# A minibinder interface on PurQ

The binder covers a surface of loops and short helical stretches on PurQ, a subunit of phosphoribosylformylglycinamidine synthase. This surface mixes aromatic and aliphatic side chains with exposed backbone and charged groups. All structures and binding effects described here are predicted by computation, and none is measured.

Target sequence: MKAAVITFPGSNCDRDLATAFEKAGADVTRVWHKDTALPEGVDVVGVPGGFSFGDYLRCGAIAARSPIAAAMIRHAERGGYVLGICNGFQVLTETGLLPGALMRNAGLKFICRRVDLRVATADSAFTSGWAAGDAVRFPIAHHDGNYTADPETLARLRGEDRVAFTYLDNPNGSMEDIAGILSANRRVLGLMPHPERAVEEAQGGADGMGLFRALLGGMALV

Starting binder, 84 residues: SNEFAEQMKNPSFRAFVYKNMLAESLFVTDMYLDGLATKDELKDVFRSQKRKLAQASQKYVEEFLEILKKKIKDDSIIKIFENV

Predicted complex (target, then binder):
Amino acid sequence: MKAAVITFPGSNCDRDLATAFEKAGADVTRVWHKDTALPEGVDVVGVPGGFSFGDYLRCGAIAARSPIAAAMIRHAERGGYVLGICNGFQVLTETGLLPGALMRNAGLKFICRRVDLRVATADSAFTSGWAAGDAVRFPIAHHDGNYTADPETLARLRGEDRVAFTYLDNPNGSMEDIAGILSANRRVLGLMPHPERAVEEAQGGADGMGLFRALLGGMALV
Amino acid sequence: SNEFAEQMKNPSFRAFVYKNMLAESLFVTDMYLDGLATKDELKDVFRSQKRKLAQASQKYVEEFLEILKKKIKDDSIIKIFENV
């Protein structure tokens, strides 16, 4: 499996995501946000966060204009895999690869802690390592993690089984406890919690390896 | 005072805020200079940062500005931050 991880100025979040893919056995290339093309043969594009603190919505919209975003969109349109985490999830909504938006947390606070999630569907390459209903624990670190969508979109996500993760104890006001969602073809995942920071027991748990191993194992069978 | 103002009294939390705000400023400045973000978008990000810091104290705005000056050598960008 070949992974391309997008790099933004001043952030270390690309390193965590690259390390998580490497631990799962992927061949990882880092791609600068102003590059215009992905490396040949890329299977998954990773969109890390860490390029915003206080203005996720505006910075996500700006990041969606990065030259690499056009290449990422074409990759997804060809059935390629995309994983967007935290600010990366916002980029996916701004490009239209995923529906909805990420708004300010209810209570208007920065939240930094580990949270318990439910795997809402195992029917994806990202979640096939779990059963639906399984609990996982990932860290969160965000100010604008409140997932919001209109009622028609929420009904479609439910009806198409596209909610990948829900919060067990909702920290941010996300509608219907949504922590992460899948695209219609199930090959694009966006989530606010950080599975890439739960890949070693020393980080307070390694539940996030379940995502990266499942994705790598699924692609190896193709 | 508010919870953020109390947290900012802790030097480790304050350093975390400055580090993350600096990354945000570097990103949006880079996009602005390439014509991929507008001047108004740059101003809005800087204005949001200044409002958040000033919520705790004006001294934190001034401290962050000194950090920006060390990392962003383009005086026109620094003047935009100062003037919002």

Binder helix 2 makes most of the contacts, with further ones from helix 1, helix 3 and a loop. Each variant is built on the best design so far and compared with it.

## Helix 4 and the middle of helix 2

Should the binder carry Q58->E, its affinity is predicted to fall. Neither side chain at this helix 4 position keeps steady contact with the target. Elsewhere, target R58 trades its salt bridge with binder D44 for one with binder E41, but the contacts offer no direct explanation.

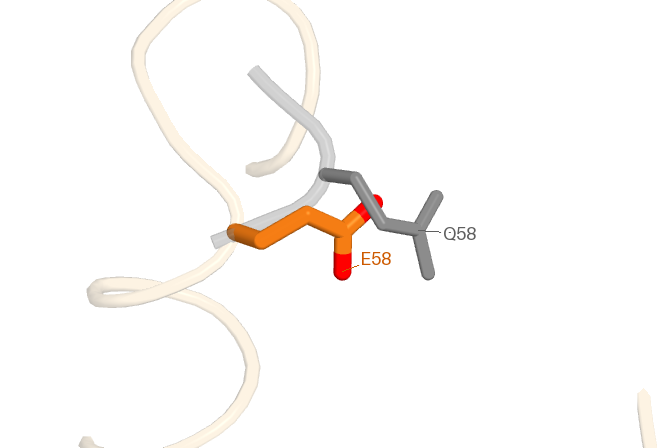
Q58->E, with the old side chain gray and the new one orange; target residues, blue in close-ups, are too distant to appear here. Throughout, dashed lines are the polar contacts of just the one model drawn; the text goes by what most predictions agree on, which may be fewer bonds.

F27->D greatly weakens predicted binding. Binder F27 rests against target F8, P9, H33, F51, I62 and A63, and the variant cannot be placed reliably. A charged carboxylate is probably costly to bury in this largely nonpolar patch.

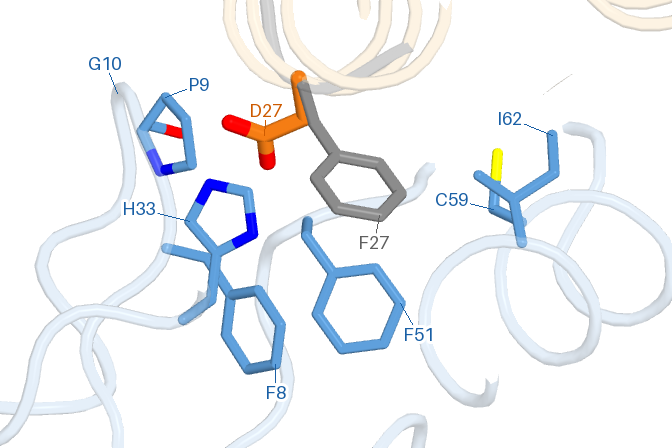
F27->D laid onto the earlier pose, near target F8, P9, H33, F51 and I62.

The predicted change in binding for F27->S is a decrease. Again no dependable bound arrangement emerges. Serine carries no charge, but it is likely too small and polar to stand in for the ring.

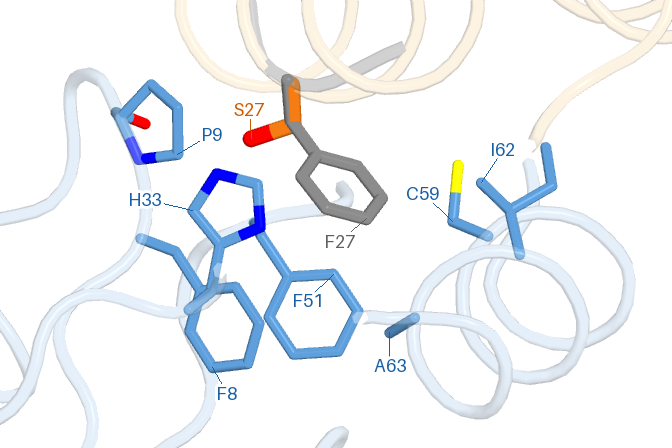
F27->S laid onto the earlier pose, near target F8, P9, F51, I62 and A63.

Due to E24->D, the modelled interaction is severely undermined. Binder E24 hydrogen-bonds to target S52 and the backbone of F53 and G54, while the variant's placement is uncertain. Aspartate keeps the charge but is one methylene shorter, which suggests that reach matters here.

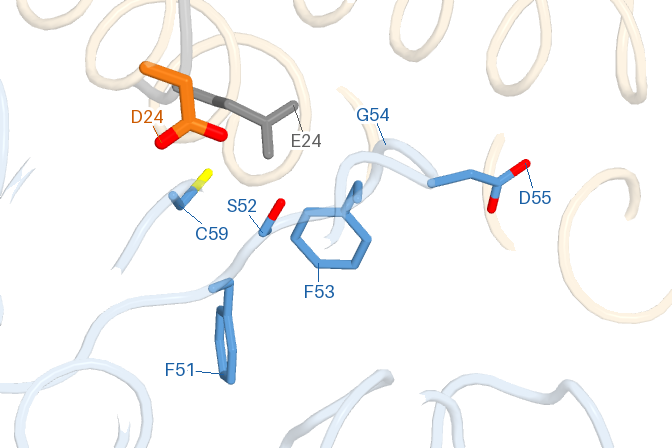
E24->D beside target S52, F53, G54 and C59.

## The target loops around F53 and G10

What E24->Q, V45->L and K52->R do together is boost predicted binding. Binder Q24 keeps the hydrogen bond to the target F53 backbone. Position 45 moves its packing from target R58 to Y56. Position 52 leaves target H143 for a salt bridge with D55, although it also nears the like charge of target R104. The comparison does not separate these contributions, and all three replacements are carried forward.

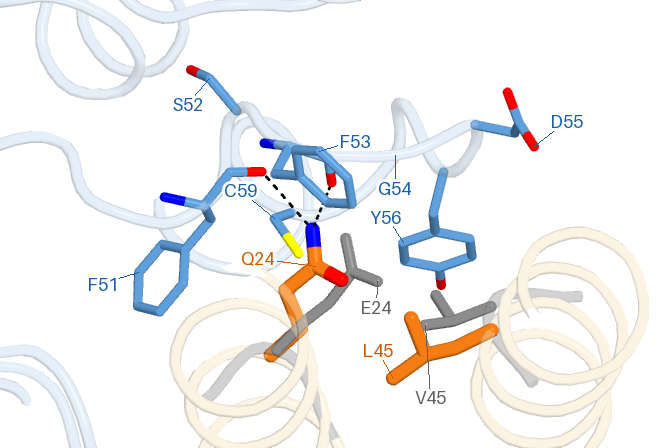
E24->Q and V45->L with target F51, F53, D55, Y56 and C59.

The V17->R variant is predicted to be a greatly impaired binder. Arginine gains a salt bridge with target D55, but valine's packing against target F53 disappears, as does that of binder M21. The new charge pair apparently cannot make up for the lost nonpolar cover on the ring.

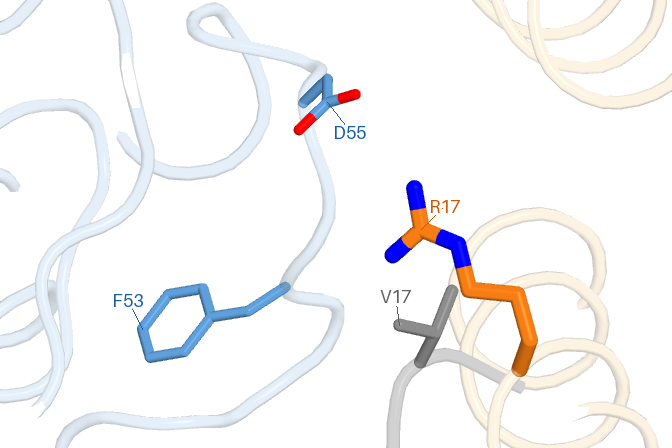
V17->R with target F53 and D55.

Should the binder carry L26->I, its affinity is expected to rise. Leucine only grazes target P9 and G10, whereas isoleucine settles against both. Branching closer to the backbone may put its bulk where this loop can meet it. I26 joins the best design so far.

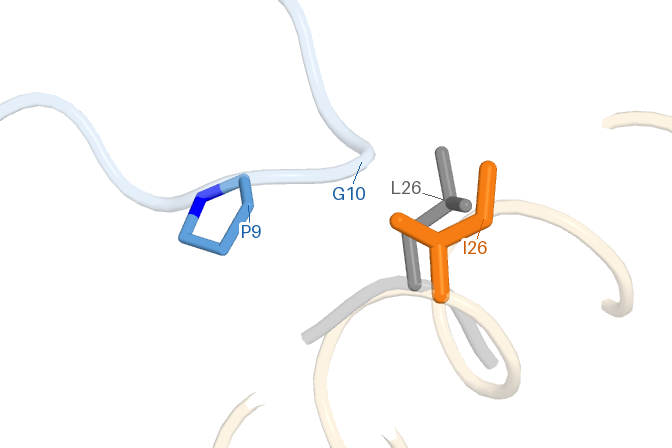
L26->I with target P9 and G10.

A23->V weakens predicted binding. Valine retains alanine's contacts with target G10 and F51 and also touches S11. The added contact may reflect crowding where the helix runs close to the target backbone.

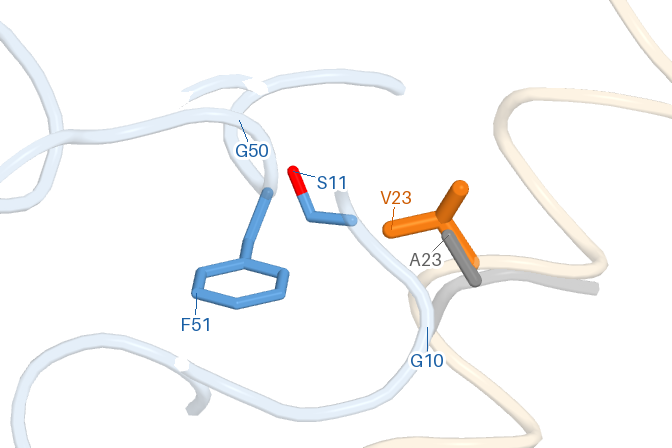
A23->V with target G10, S11, G50 and F51.

## Helix 2 and its flanking contacts

For N20->G, M31->R and E41->Q together, the computed change in binding is a large decrease. Beforehand, binder N20 lies against target F53, and binder M31 against target I62 and R65, while binder E41 forms salt bridges with target R58 and R65. The variant has no reliable placement. Glycine may loosen the helix, and the added positive and lost negative charges may both suit the target arginines poorly.

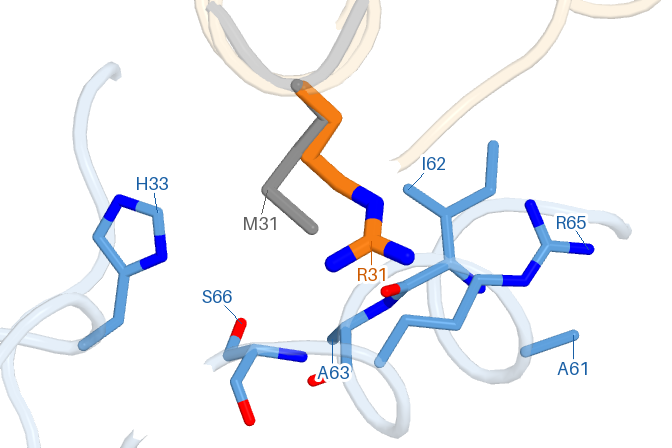
M31->R laid onto the earlier pose, near target H33, I62, R65 and S66.

Due to N20->L, F27->L and E41->I, the predicted interaction is strongly undermined. Binder L20 keeps target F53 and adds F110, but binder L27 no longer reaches target F8, C59 or I62. Binder I41 still touches target I62, without the salt bridges to R58 and R65. The smaller central side chain and the missing charge are both plausible causes.

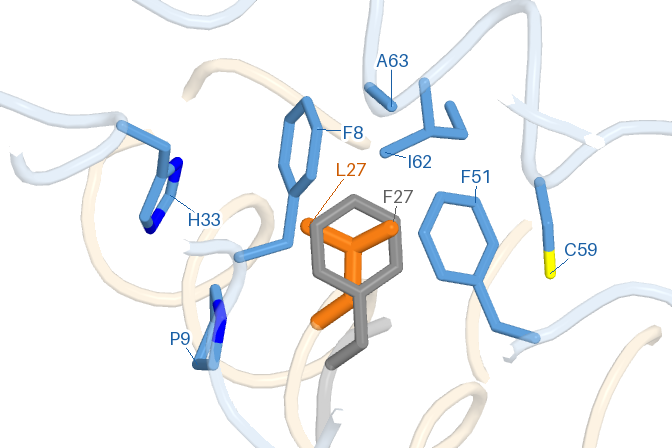
F27->L among target F8, P9, F51, C59, I62 and A63.

What Q24->E does is sharply reduce predicted binding. In the best design so far, glutamine hydrogen-bonds to the backbone of target F51 and F53 and lies against F51 and C59. Glutamate keeps the F53 bond, but loses the F51 bond and shifts its packing to target S52 and F53. This reversal isolates position 24 and supports a role for glutamine in the earlier combined gain. Its neutral amide is probably easier to bury, and can donate a hydrogen bond to a backbone carbonyl, which a carboxylate cannot.

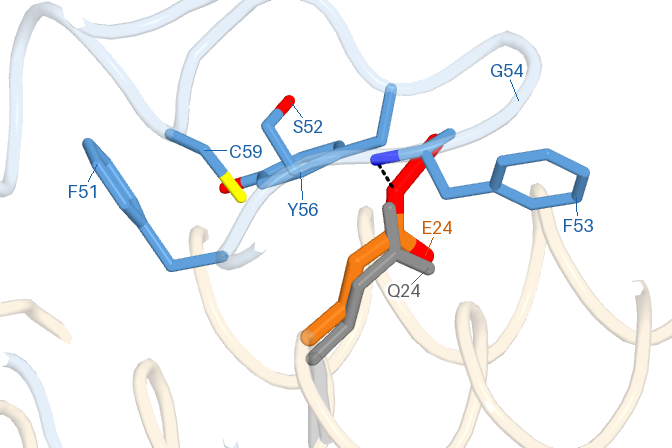
Q24->E with target F51, S52, F53 and C59.

The variant with E3->D, F27->I and D30->L is modelled as a much poorer binder. The original residues supply, respectively, a salt bridge to target K109, the central aromatic packing, and polar bonds to target H33 and K34. Any of these could suffer, but the variant's position is too uncertain to tell which.

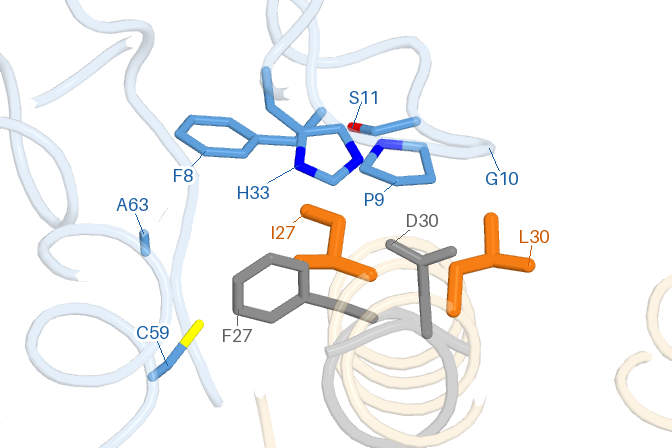
F27->I and D30->L with target F8, P9, H33 and A63.

Should the binder carry M31->R, D34->L and D44->N, its affinity is expected to fall steeply. No trustworthy complex emerges. Leucine cannot keep the salt bridge from binder D34 to target K34, and arginine at 31 may repel target R65; binder D44 only brushes target Y56 beforehand. M31->R again accompanies a large loss, although its own share is unknown.

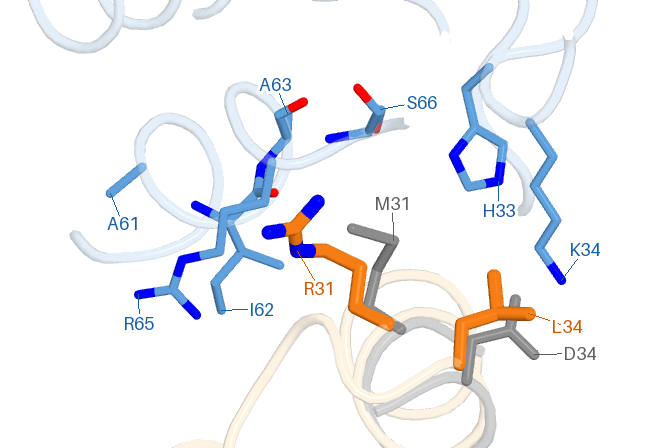
M31->R and D34->L laid onto the earlier pose, near target H33, K34, I62 and R65.

## The contacts at target F53 and K34

M21->F improves predicted binding. Both side chains rest on target F53, so the partner is unchanged. A broad, rigid ring may fit that aromatic surface better than flexible methionine does. F21 is carried forward.

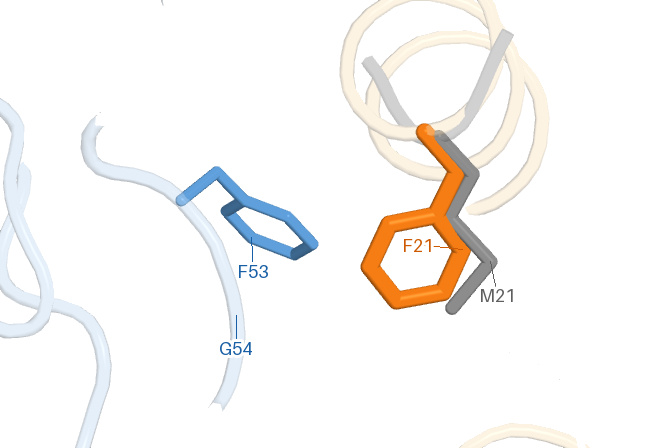
M21->F with target F53 and G54.

The predicted change for F16->M, V17->M and E41->Q is a large decrease in binding. Binder F16 and V17 both meet target F53, and F16 also reaches target F110; the variant cannot be positioned with confidence. The methionines may fit these rings less well, and glutamine lacks the charge that pairs with target R58 and R65. Neither effect is isolated.

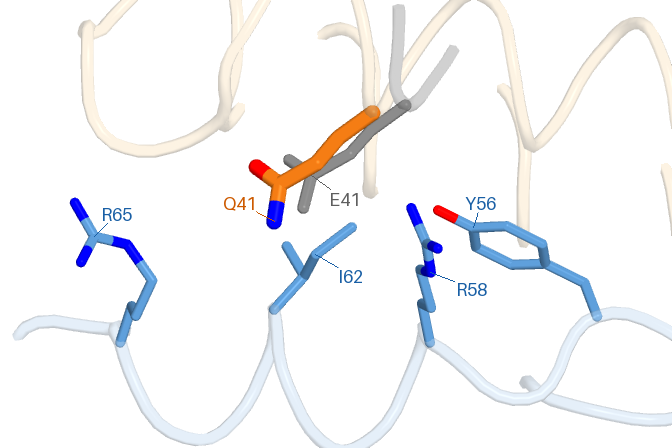
E41->Q with target Y56, R58, I62 and R65.

Due to D30->K, the computed interaction is undermined. Lysine lies against target P9 and H33, but loses aspartate's hydrogen bond to H33 and salt bridge with K34. Reversing the charge beside a target lysine is the likely cost, and binder D30 stays.

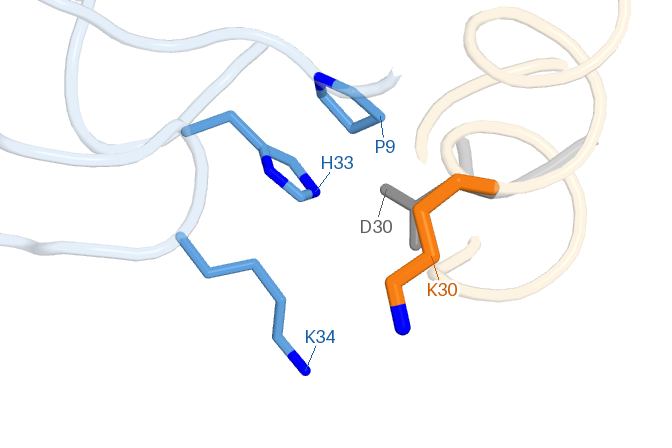
D30->K with target P9, H33 and K34.

## The interface as a whole

The best design overall carries M21->F, E24->Q, L26->I, V45->L and K52->R. It is predicted to bind far better than the starting design, and its interface is modelled with confidence.

Final sequence: SNEFAEQMKNPSFRAFVYKNFLAQSIFVTDMYLDGLATKDELKDLFRSQKRRLAQASQKYVEEFLEILKKKIKDDSIIKIFENV

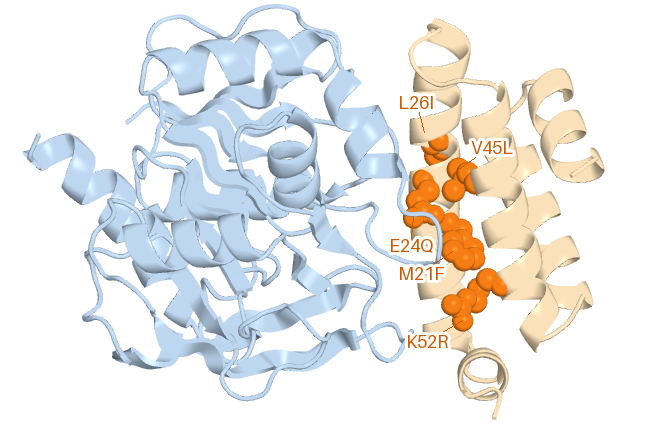
The final complex, with the target pale blue, the binder pale orange and side chains that differ from the start as orange spheres.

The predictions favor a binder centered on helix 2, with phenylalanine at 27 against the nonpolar patch of target F8, P9, F51 and I62, and glutamine at 24 bonding to the backbone of target F51 and F53. They also favor nonpolar cover for target F53 from binder F16, V17 and F21, a small alanine at 23, and isoleucine at 26 against target P9 and G10.

Around this center, the favored design complements the target's charges: binder D30 and D34 face target K34, binder E41 faces target R58 and R65, and binder R52 faces target D55. Of these, only D30 is tested alone; the others, like binder F16 and L45, have support only from combined replacements. The predictions argue against a smaller or polar residue at binder position 27, an acid at 24, extra bulk at 23, and a positive charge at 17 or 30.